# Shaping a nanobody against methylmalonyl-CoA epimerase

The surface of methylmalonyl-CoA epimerase covered by this nanobody combines a largely hydrophobic patch with acidic loops and lysine-bearing helices. All structures and binding effects described here are computed and, however plausible, remain unmeasured.

Target sequence: MHFDHIGIATPDAAGLAALFEELFDAPVAHEETFDGMTVVFLELEDGYFELLEPHEEGAISKFLDKRGGGIHHVALETDDIEGALQTARDAGVGLIDEEPRPGAWGHDVAFLHPKSTGGVLVEFVSH

Starting nanobody: EVQLVESGGGLVQAGGSLRLSCVASGIDSGLAWAAWYRQPPGNERDWVATIVDSGTTYADSVKGRFTVSRDNAKNTLYLQMNSLEPEDTATYYCWDLFDDIWGQGTLVTVSS

This is the structural model for those sequences.
């Protein structure tokens, strides 16, 4: 299991992407509309910044309303999301997702509940 | 403070239908990430369905029979239950995943 990306909530994904490309040499690797959001992946040496700009009411828009722009979640890549979920369940960790679901960029994803992980929203992702 | 109230439970014959509602009040976050769980008499709480923004997932035992949906304007989560079986007898709970708040539950009894 290894680091995959940081998910970032922002009201302006294009503007933030341009700034991060200029400051950090983090070019756009992928962009799509997913689940009522513009999603932009910026490529780093060892992972991605995933920028999330909501166009509809949902979890990201509520995050922005409550907390402003910032880090929404940390994602870890695994070859076996179902096994990772079972390990978390056996350890008494709360799950947002009981089963994997489709995420952006054709990935499968599943979230742990931050009440069990020190207030950090953790995502498992499989490519 | 966020509060969740389930309703719509009751006694129904096998093969029948019920629609459960879960109304959230006192909220900023609403029910963007929400789930239905159920607890059969004398058993542990089982997952039924999850809704994450527009995506939905279901336990194998309810696929094709149950549908979760949400009305953002009313801050309400729904569970449409069709083709009910005696095994569906349980107290049904909604869970606001974002705020980590559970409802008190609504009892569904499915008779043969």
């Amino acid at each position: 299991m290894h680091f995959d990306h940081i998910g970032i909530a922002t009201p302006d994904a294009a503007g933030l992407a341009a700034l991060f490309e200029e400051l950090f040499d983090a070019p756009v690797a992928h962009e799509e509309t997913f689940d009522g959001m513009t999603v932009v992946f910026l490529e780093l040496e060892d992972g991605y910044f995933e920028l999330l700009e909501p166009h509809e009411e949902g979890a990201i828009s509520k995050f922005l309303d409550k907390r402003g722009g910032g880090i929404h979640h940390v994602a870890l890549e695994t070859d076996d999301i179902e096994g990772a979920l079972q390990t978390a369940r056996d350890a008494g960790v709360g799950l947002i997702d009981e089963e994997p679901r489709p995420g952006a960029w054709g990935h499968d994803v599943a979230f742990l509940h931050p009440k069990s992980t020190g207030g950090v929203l953790v995502e498992f992702v499989s490519h | 403070e966020v509060q969740l109230v389930e309703s719509g439970g009751g006694l129904v014959q096998a093969g029948g239908s019920l629609r459960l509602s879960c109304v959230a009040s006192g909220i900023d976050s609403g029910l963007a990430w929400a789930a239905w769980y159920r607890q059969p008499p004398g058993n542990e709480r089982d997952w039924v369905a999850t809704i994450v923004d527009s995506g939905t997932t279901y336990a194998d035992s309810v696929k094709g029979r149950f549908t979760v949906s949400r009305d953002n304007a009313k801050n309400t989560l729904y569970l449409q239950m069709n083709s009910l079986e005696p095994e569906d007898t349980a107290t049904y709970y909604c869970w606001d995943l974002f705020d980590d708040i559970w409802g008190q539950g609504t009892l569904v009894t499915v008779s043969s």

Numbering runs sequentially along each chain, without an antibody scheme. Each design is compared with the parent sequence, meaning the best one so far.

## Serine in place of Gly55

The binder's Gly55, in CDR2, has no lasting contact with the target. Serine here is predicted to be advantageous and joins the parent sequence. It grazes the target's Arg101 and Pro102, while the binder's Gly30 gains a backbone hydrogen bond to target Lys62. Serine may help by steadying the loop.

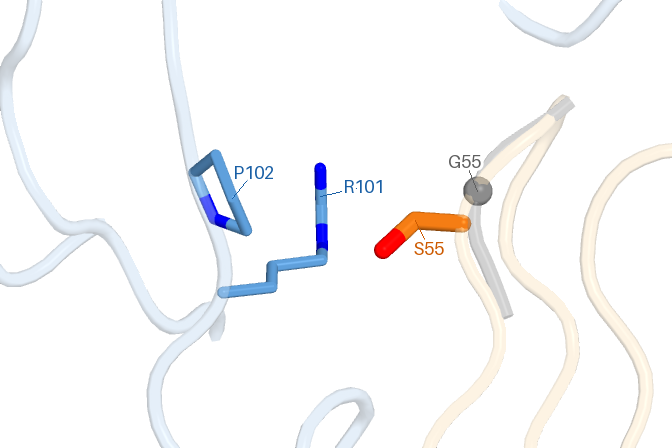
Serine (orange) in place of Gly55 (gray), with target Arg101 and Pro102 in blue. Here and below, any dashes link polar atoms that lie close in one sampled model; a bond that most other predictions lack is treated as absent in the text.

## Glutamate in place of Asp99

In CDR3, the binder's Asp99 forms salt bridges with target Lys62 and Lys66. Lengthening it to glutamate has a strongly negative predicted effect, so aspartate stays. Both bridges survive, but binder Gly30 loses its bond to Lys62 and binder Phe98 leaves target Ala59. The extra reach may displace neighbouring residues.

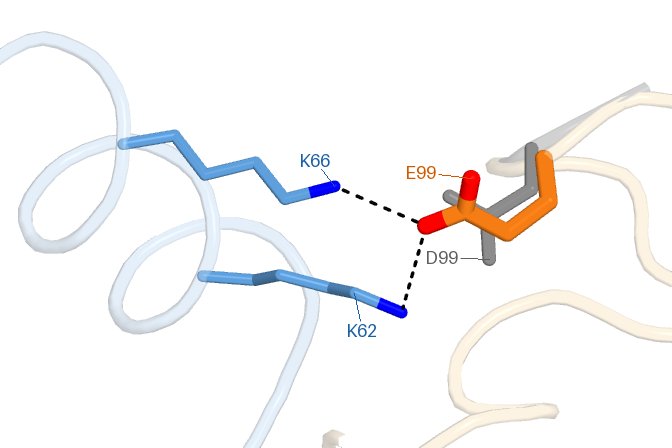
Glutamate in place of Asp99, with target Lys62 and Lys66.

## Isoleucine in place of Trp33

Trp33 of CDR1 rests against the target's Ala59, His72, Ile96, Phe111 and Leu121. The swap to isoleucine is predicted to be severely damaging and is dropped. No reliable binding arrangement emerges, probably because a smaller side chain cannot span the patch that the broad indole ring covers.

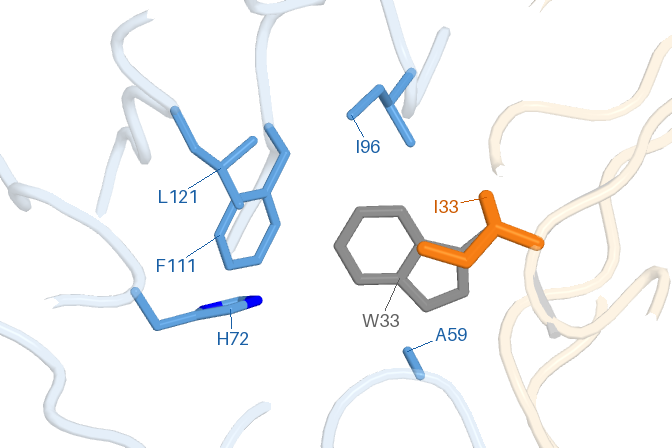
Isoleucine in place of Trp33, with target Ala59, His72, Ile96, Phe111 and Leu121.

## Glutamate in place of Gly30, phenylalanine in place of Asp53

Gly30 of CDR1 bonds through its backbone to target Lys62, and Asp53 of CDR2 lies near the similarly charged target Asp35. Together the swaps have a sharply negative predicted effect, and neither is kept. The nanobody cannot be placed with confidence. Lost flexibility or added bulk could be responsible.

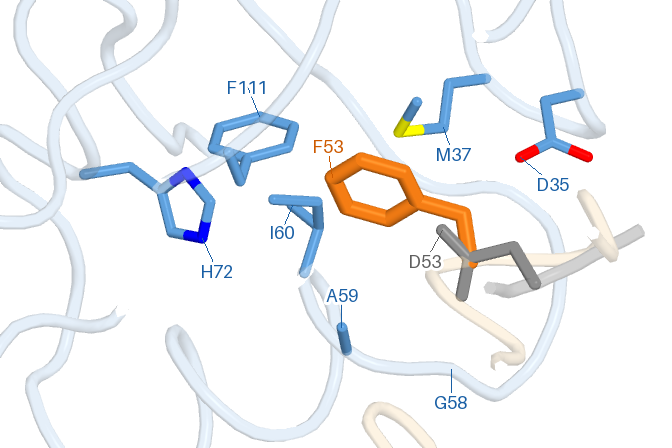
Phenylalanine in place of Asp53, with target residues including Asp35, Met37 and Ala59.

## Isoleucine in place of Asp28, glycine in place of Thr57

Asp28 of CDR1 brushes target Lys66, while Thr57 of CDR2 skims target Glu99 and Pro100. This pair is predicted to be damaging, leaving the parent sequence unchanged. Neither new residue holds a contact, though such faint losses hardly explain the result.

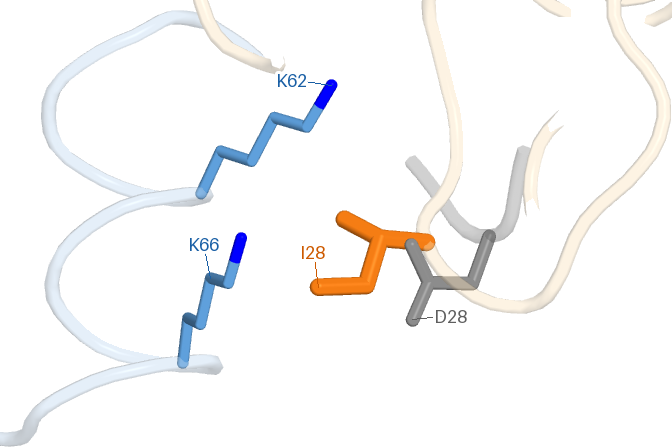
Isoleucine in place of Asp28, with target Lys62 and Lys66.

## Glutamate in place of Asp53

This swap lengthens the binder's Asp53 while retaining its negative charge beside target Asp35. The predicted effect is negative, and aspartate remains. Glutamate hydrogen-bonds to the backbone of target Ala59 but also presses against Asp35, so repulsion may outweigh the bond.

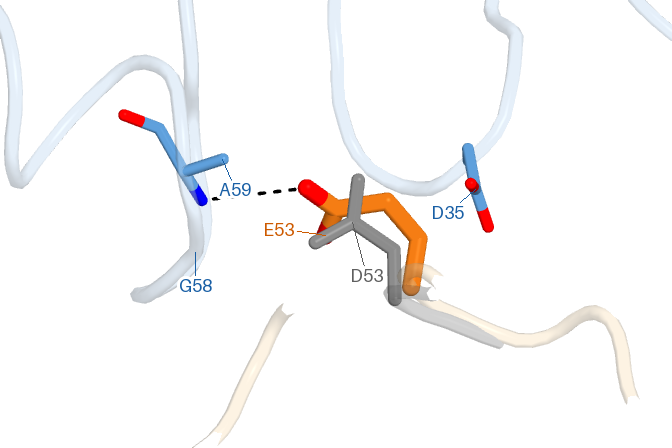
Glutamate in place of Asp53, with target Asp35, Gly58 and Ala59.

## Proline in place of Phe98

Phe98 of CDR3 lies against the target's Ala59, Lys62 and Lys66. Proline is predicted to be highly damaging and is discarded. The design has no dependable placement on the target. Proline restricts the backbone and lacks an amide hydrogen, which may distort CDR3.

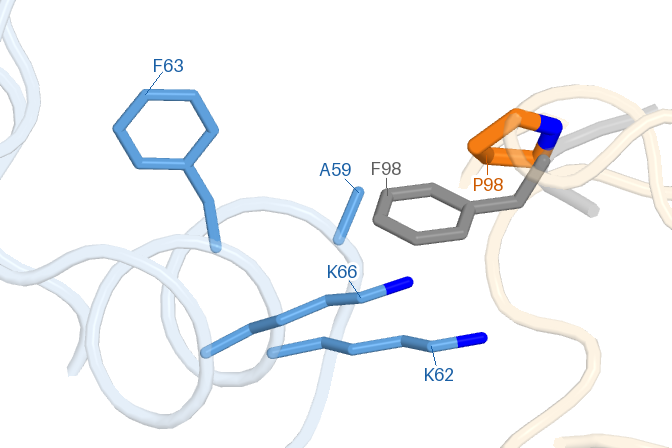
Proline in place of Phe98, with target Ala59, Lys62, Phe63 and Lys66.

## Tryptophan in place of Ala32, glutamine in place of Phe98

Ala32 of CDR1 touches target Gly58 and Ala59, and the binder's Phe98 meets Ala59, Lys62 and Lys66. The predicted effect is positive, and both swaps carry forward. Trp32 spreads over target Glu57, Gly58, Ala59 and Lys62, while Gln98 retains contact with Ala59. A large ring in effect moves from CDR3 to CDR1, where it may fit better, but neither swap can be credited alone.

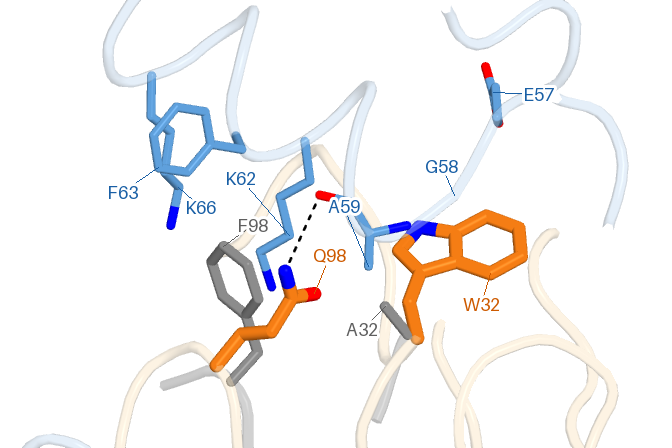
Tryptophan in place of Ala32 and glutamine in place of Phe98, with target residues including Glu57, Ala59 and Lys62.

## Threonine in place of Asp28, glycine in place of Ser29

Within CDR1, Asp28 now lacks a stable contact and Ser29 only grazes target Lys62. The combination is predicted to be advantageous and becomes the parent sequence. Thr28 lightly meets target Lys62 and Lys66, and Gly29 brushes Lys62. These contacts explain little, though glycine might let the loop settle more comfortably.

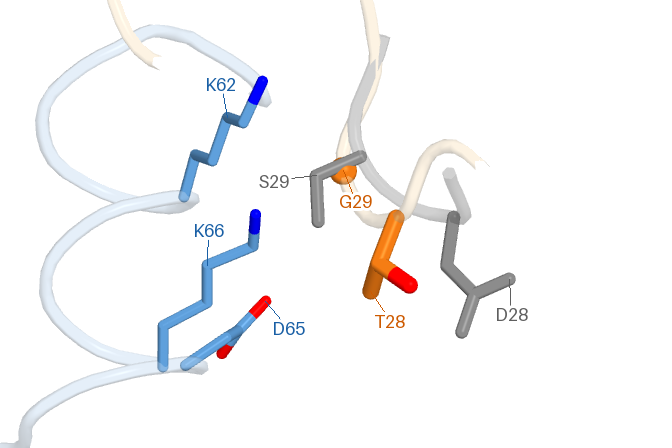
Threonine in place of Asp28 and glycine in place of Ser29, with target Lys62, Asp65 and Lys66.

## Alanine in place of Trp32, phenylalanine in place of Leu97

The binder's Trp32 covers target Glu57, Gly58 and Ala59. Leu97 of CDR3 sits against target Ile96 and makes a backbone hydrogen bond to His113. Changing both is predicted to be very damaging, so the parent sequence stands. Ala32 reaches only Gly58 and Ala59. Phe97 touches target Ile96, Pro114 and Leu121 but lacks the His113 bond, and binder Gln98 picks up target Lys62. Either the reduced coverage or the missing bond could account for the loss.

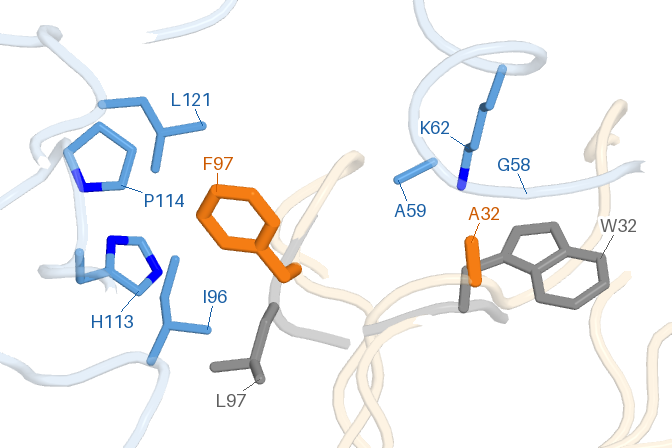
Alanine in place of Trp32 and phenylalanine in place of Leu97, with target residues including Gly58, Ala59, Ile96 and His113.

## Glutamate in place of Thr28

The binder's Thr28 has only glancing contact with target Lys62 and Lys66. Glutamate is predicted to be tolerated, with no clear gain, and threonine stays. The acid meets both lysines just as faintly, apparently too loosely for its charge to matter.

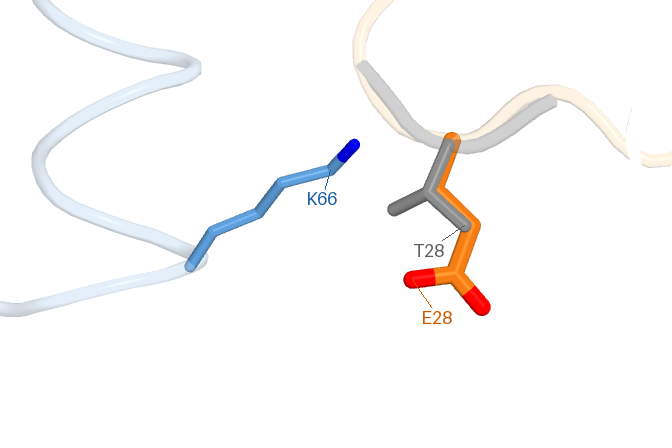
Glutamate in place of Thr28, with target Lys66.

## Tyrosine in place of Val52

Val52 of CDR2 leans on target Arg101. With tyrosine the predicted effect is strongly negative, and valine is retained. Tyr52 touches both Arg101 and target Ala59, but the binder's Trp33 loses Ala59 and His72. The new ring seems to crowd the tryptophan off part of its patch.

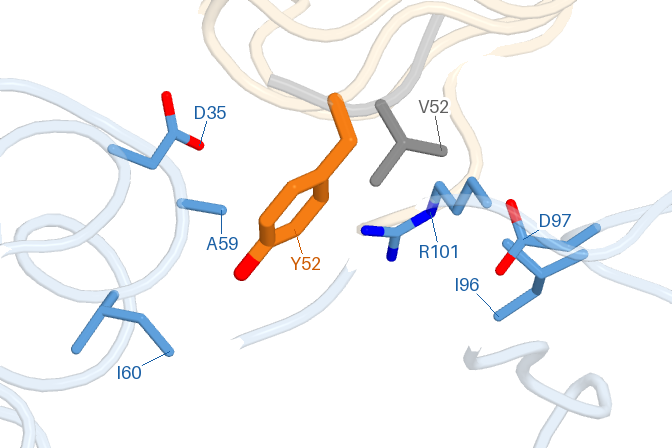
Tyrosine in place of Val52, with target residues including Ala59 and Arg101.

## Serine in place of Gly30, glycine in place of Asp96

The binder's Gly30 makes a backbone hydrogen bond to target Lys62, which Asp96 of CDR3 just reaches. These swaps are predicted to be severely damaging, and both are dropped. No trustworthy complex emerges. Position 30 may need glycine's flexibility, or Gly96 may loosen CDR3, but the effects cannot be separated.

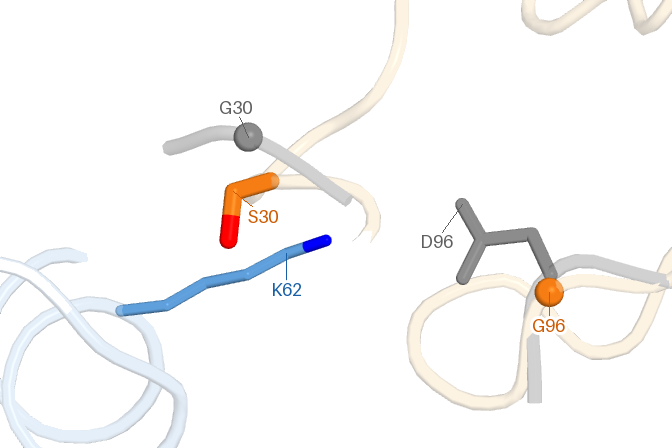
Serine in place of Gly30 and glycine in place of Asp96, overlaid on the parent's pose with target Lys62.

## Aspartate in place of Thr28

This swap restores the starting residue where the binder's Thr28 skims target Lys62 and Lys66. The predicted effect is neutral, so the parent sequence is unchanged. Asp28 rests against Lys66 without evident benefit. Since undoing threonine costs essentially nothing, the earlier paired gain probably comes from Gly29.

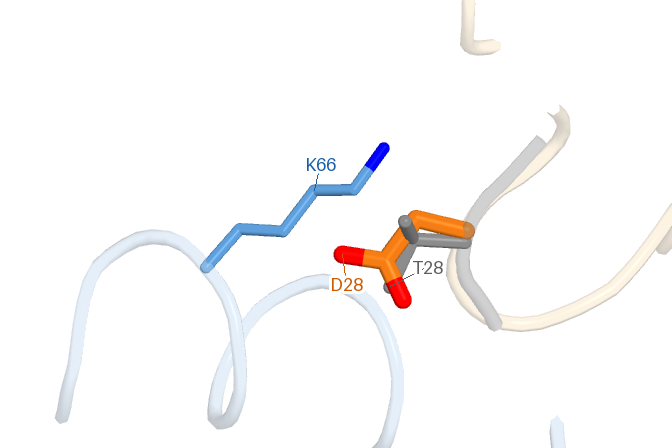
Aspartate in place of Thr28, with target Lys66.

## Leucine in place of Ile27

Ile27 of CDR1 makes marginal contact with target Lys62. Its isomer leucine is predicted to be tolerated but brings no improvement and is not adopted. The contact stays faint, suggesting that side-chain branching matters little here.

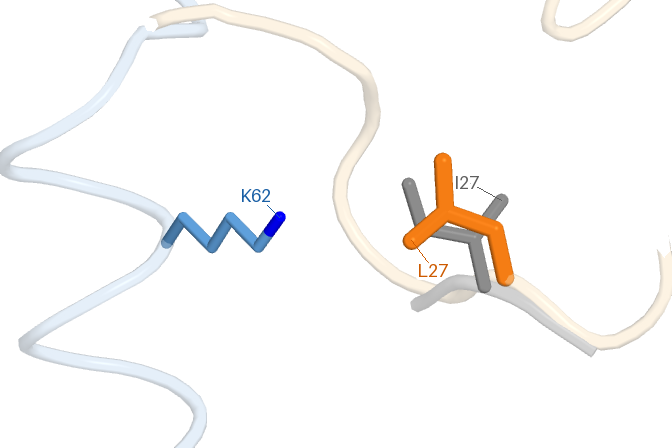
Leucine in place of Ile27, with target Lys62.

## Aspartate in place of Trp33

Here an acid replaces the binder's ring that covers target Ala59, His72, Ile96, Phe111 and Leu121. The predicted effect is heavily negative, and tryptophan stays. The binding arrangement becomes uncertain. Burying a charge is probably costly, but isoleucine's similar result suggests that ring size and shape also matter.

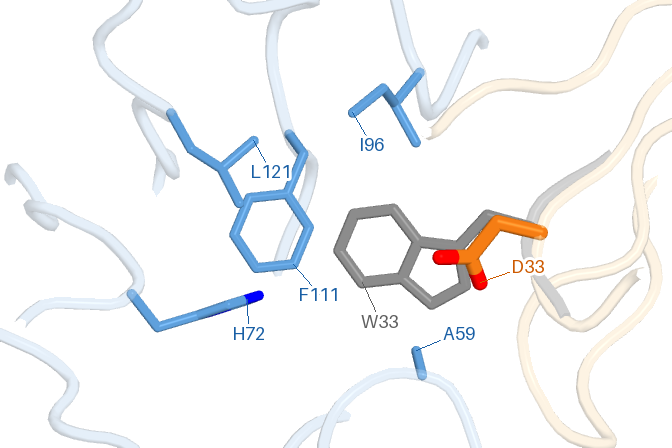
Aspartate in place of Trp33, overlaid on the parent's pose with target Ala59, His72, Ile96, Phe111 and Leu121.

## Leucine in place of Thr28, arginine in place of Ser55

The binder's Thr28 brushes target Lys62 and Lys66, and its Ser55 brushes target Arg101 and Pro102. This design is predicted to be highly damaging and is set aside. Leu28 grazes Lys62, while Arg55 forms a salt bridge with target Asp35 but approaches the positive Arg101. Binder Asp96 gains a salt bridge to Lys62, which binder Gln98 also touches. Because position 28 accepts other swaps, repulsion at Arg55 is the likelier cause, though it is not tested alone.

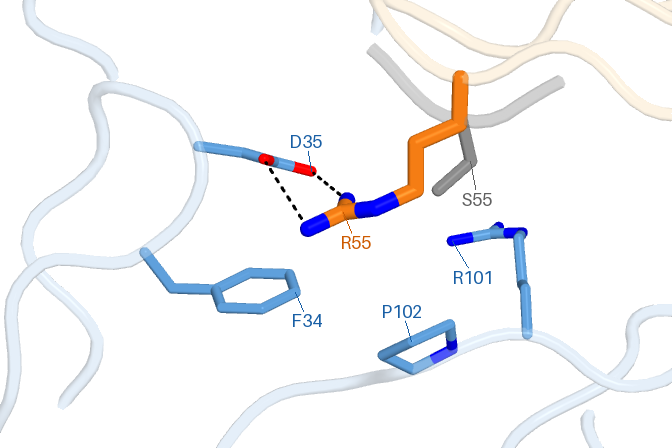
Arginine in place of Ser55, with target Phe34, Asp35, Arg101 and Pro102.

## The resulting nanobody

The best design overall has threonine in place of Asp28, glycine in place of Ser29, tryptophan in place of Ala32, serine in place of Gly55 and glutamine in place of Phe98. Their combined predicted effect is strongly positive relative to the start, and the interface is modelled with confidence.

Final sequence: EVQLVESGGGLVQAGGSLRLSCVASGITGGLWWAAWYRQPPGNERDWVATIVDSSTTYADSVKGRFTVSRDNAKNTLYLQMNSLEPEDTATYYCWDLQDDIWGQGTLVTVSS

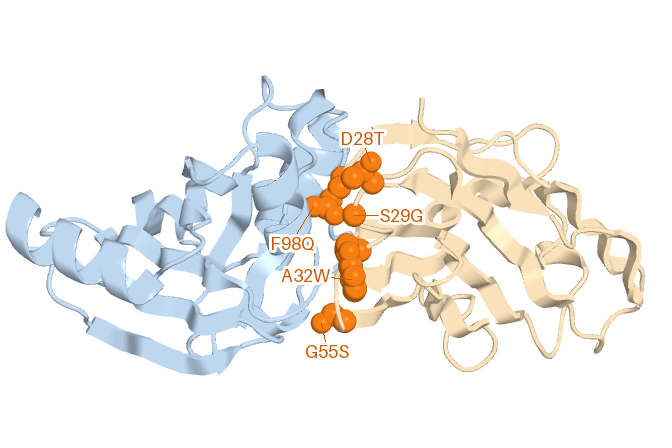
The whole final complex, with the target pale blue, the binder pale orange and side chains that differ from the start as orange spheres.

## What this target wants from a binder

The predictions favor tryptophan at binder position 33, covering the hydrophobic patch, with a compact Val52 leaving it room. They also favor Trp32 paired with Gln98 around target Ala59, flexible glycine at position 29 and possibly 30, and a small serine at 55. Binder positions 27 and 28 allow some variation.

In CDR3, the favored design uses short acids: Asp99 for target Lys62 and Lys66, and Asp100 for Lys115. Its hydrophobic Trp95 and Leu97 meet target His113 and Ile96, while framework Tyr37, Trp47 and Lys63 engage target Glu98 and Glu99. Of these binder residues, only Asp99 is tested alone.

The predictions argue against shrinking Trp33, lengthening the acids at binder positions 53 and 99, a bulky ring at 52, proline at 98, and probably arginine at 55. An added contact can cost more than it brings when it displaces a well-seated neighbour or draws like charges together.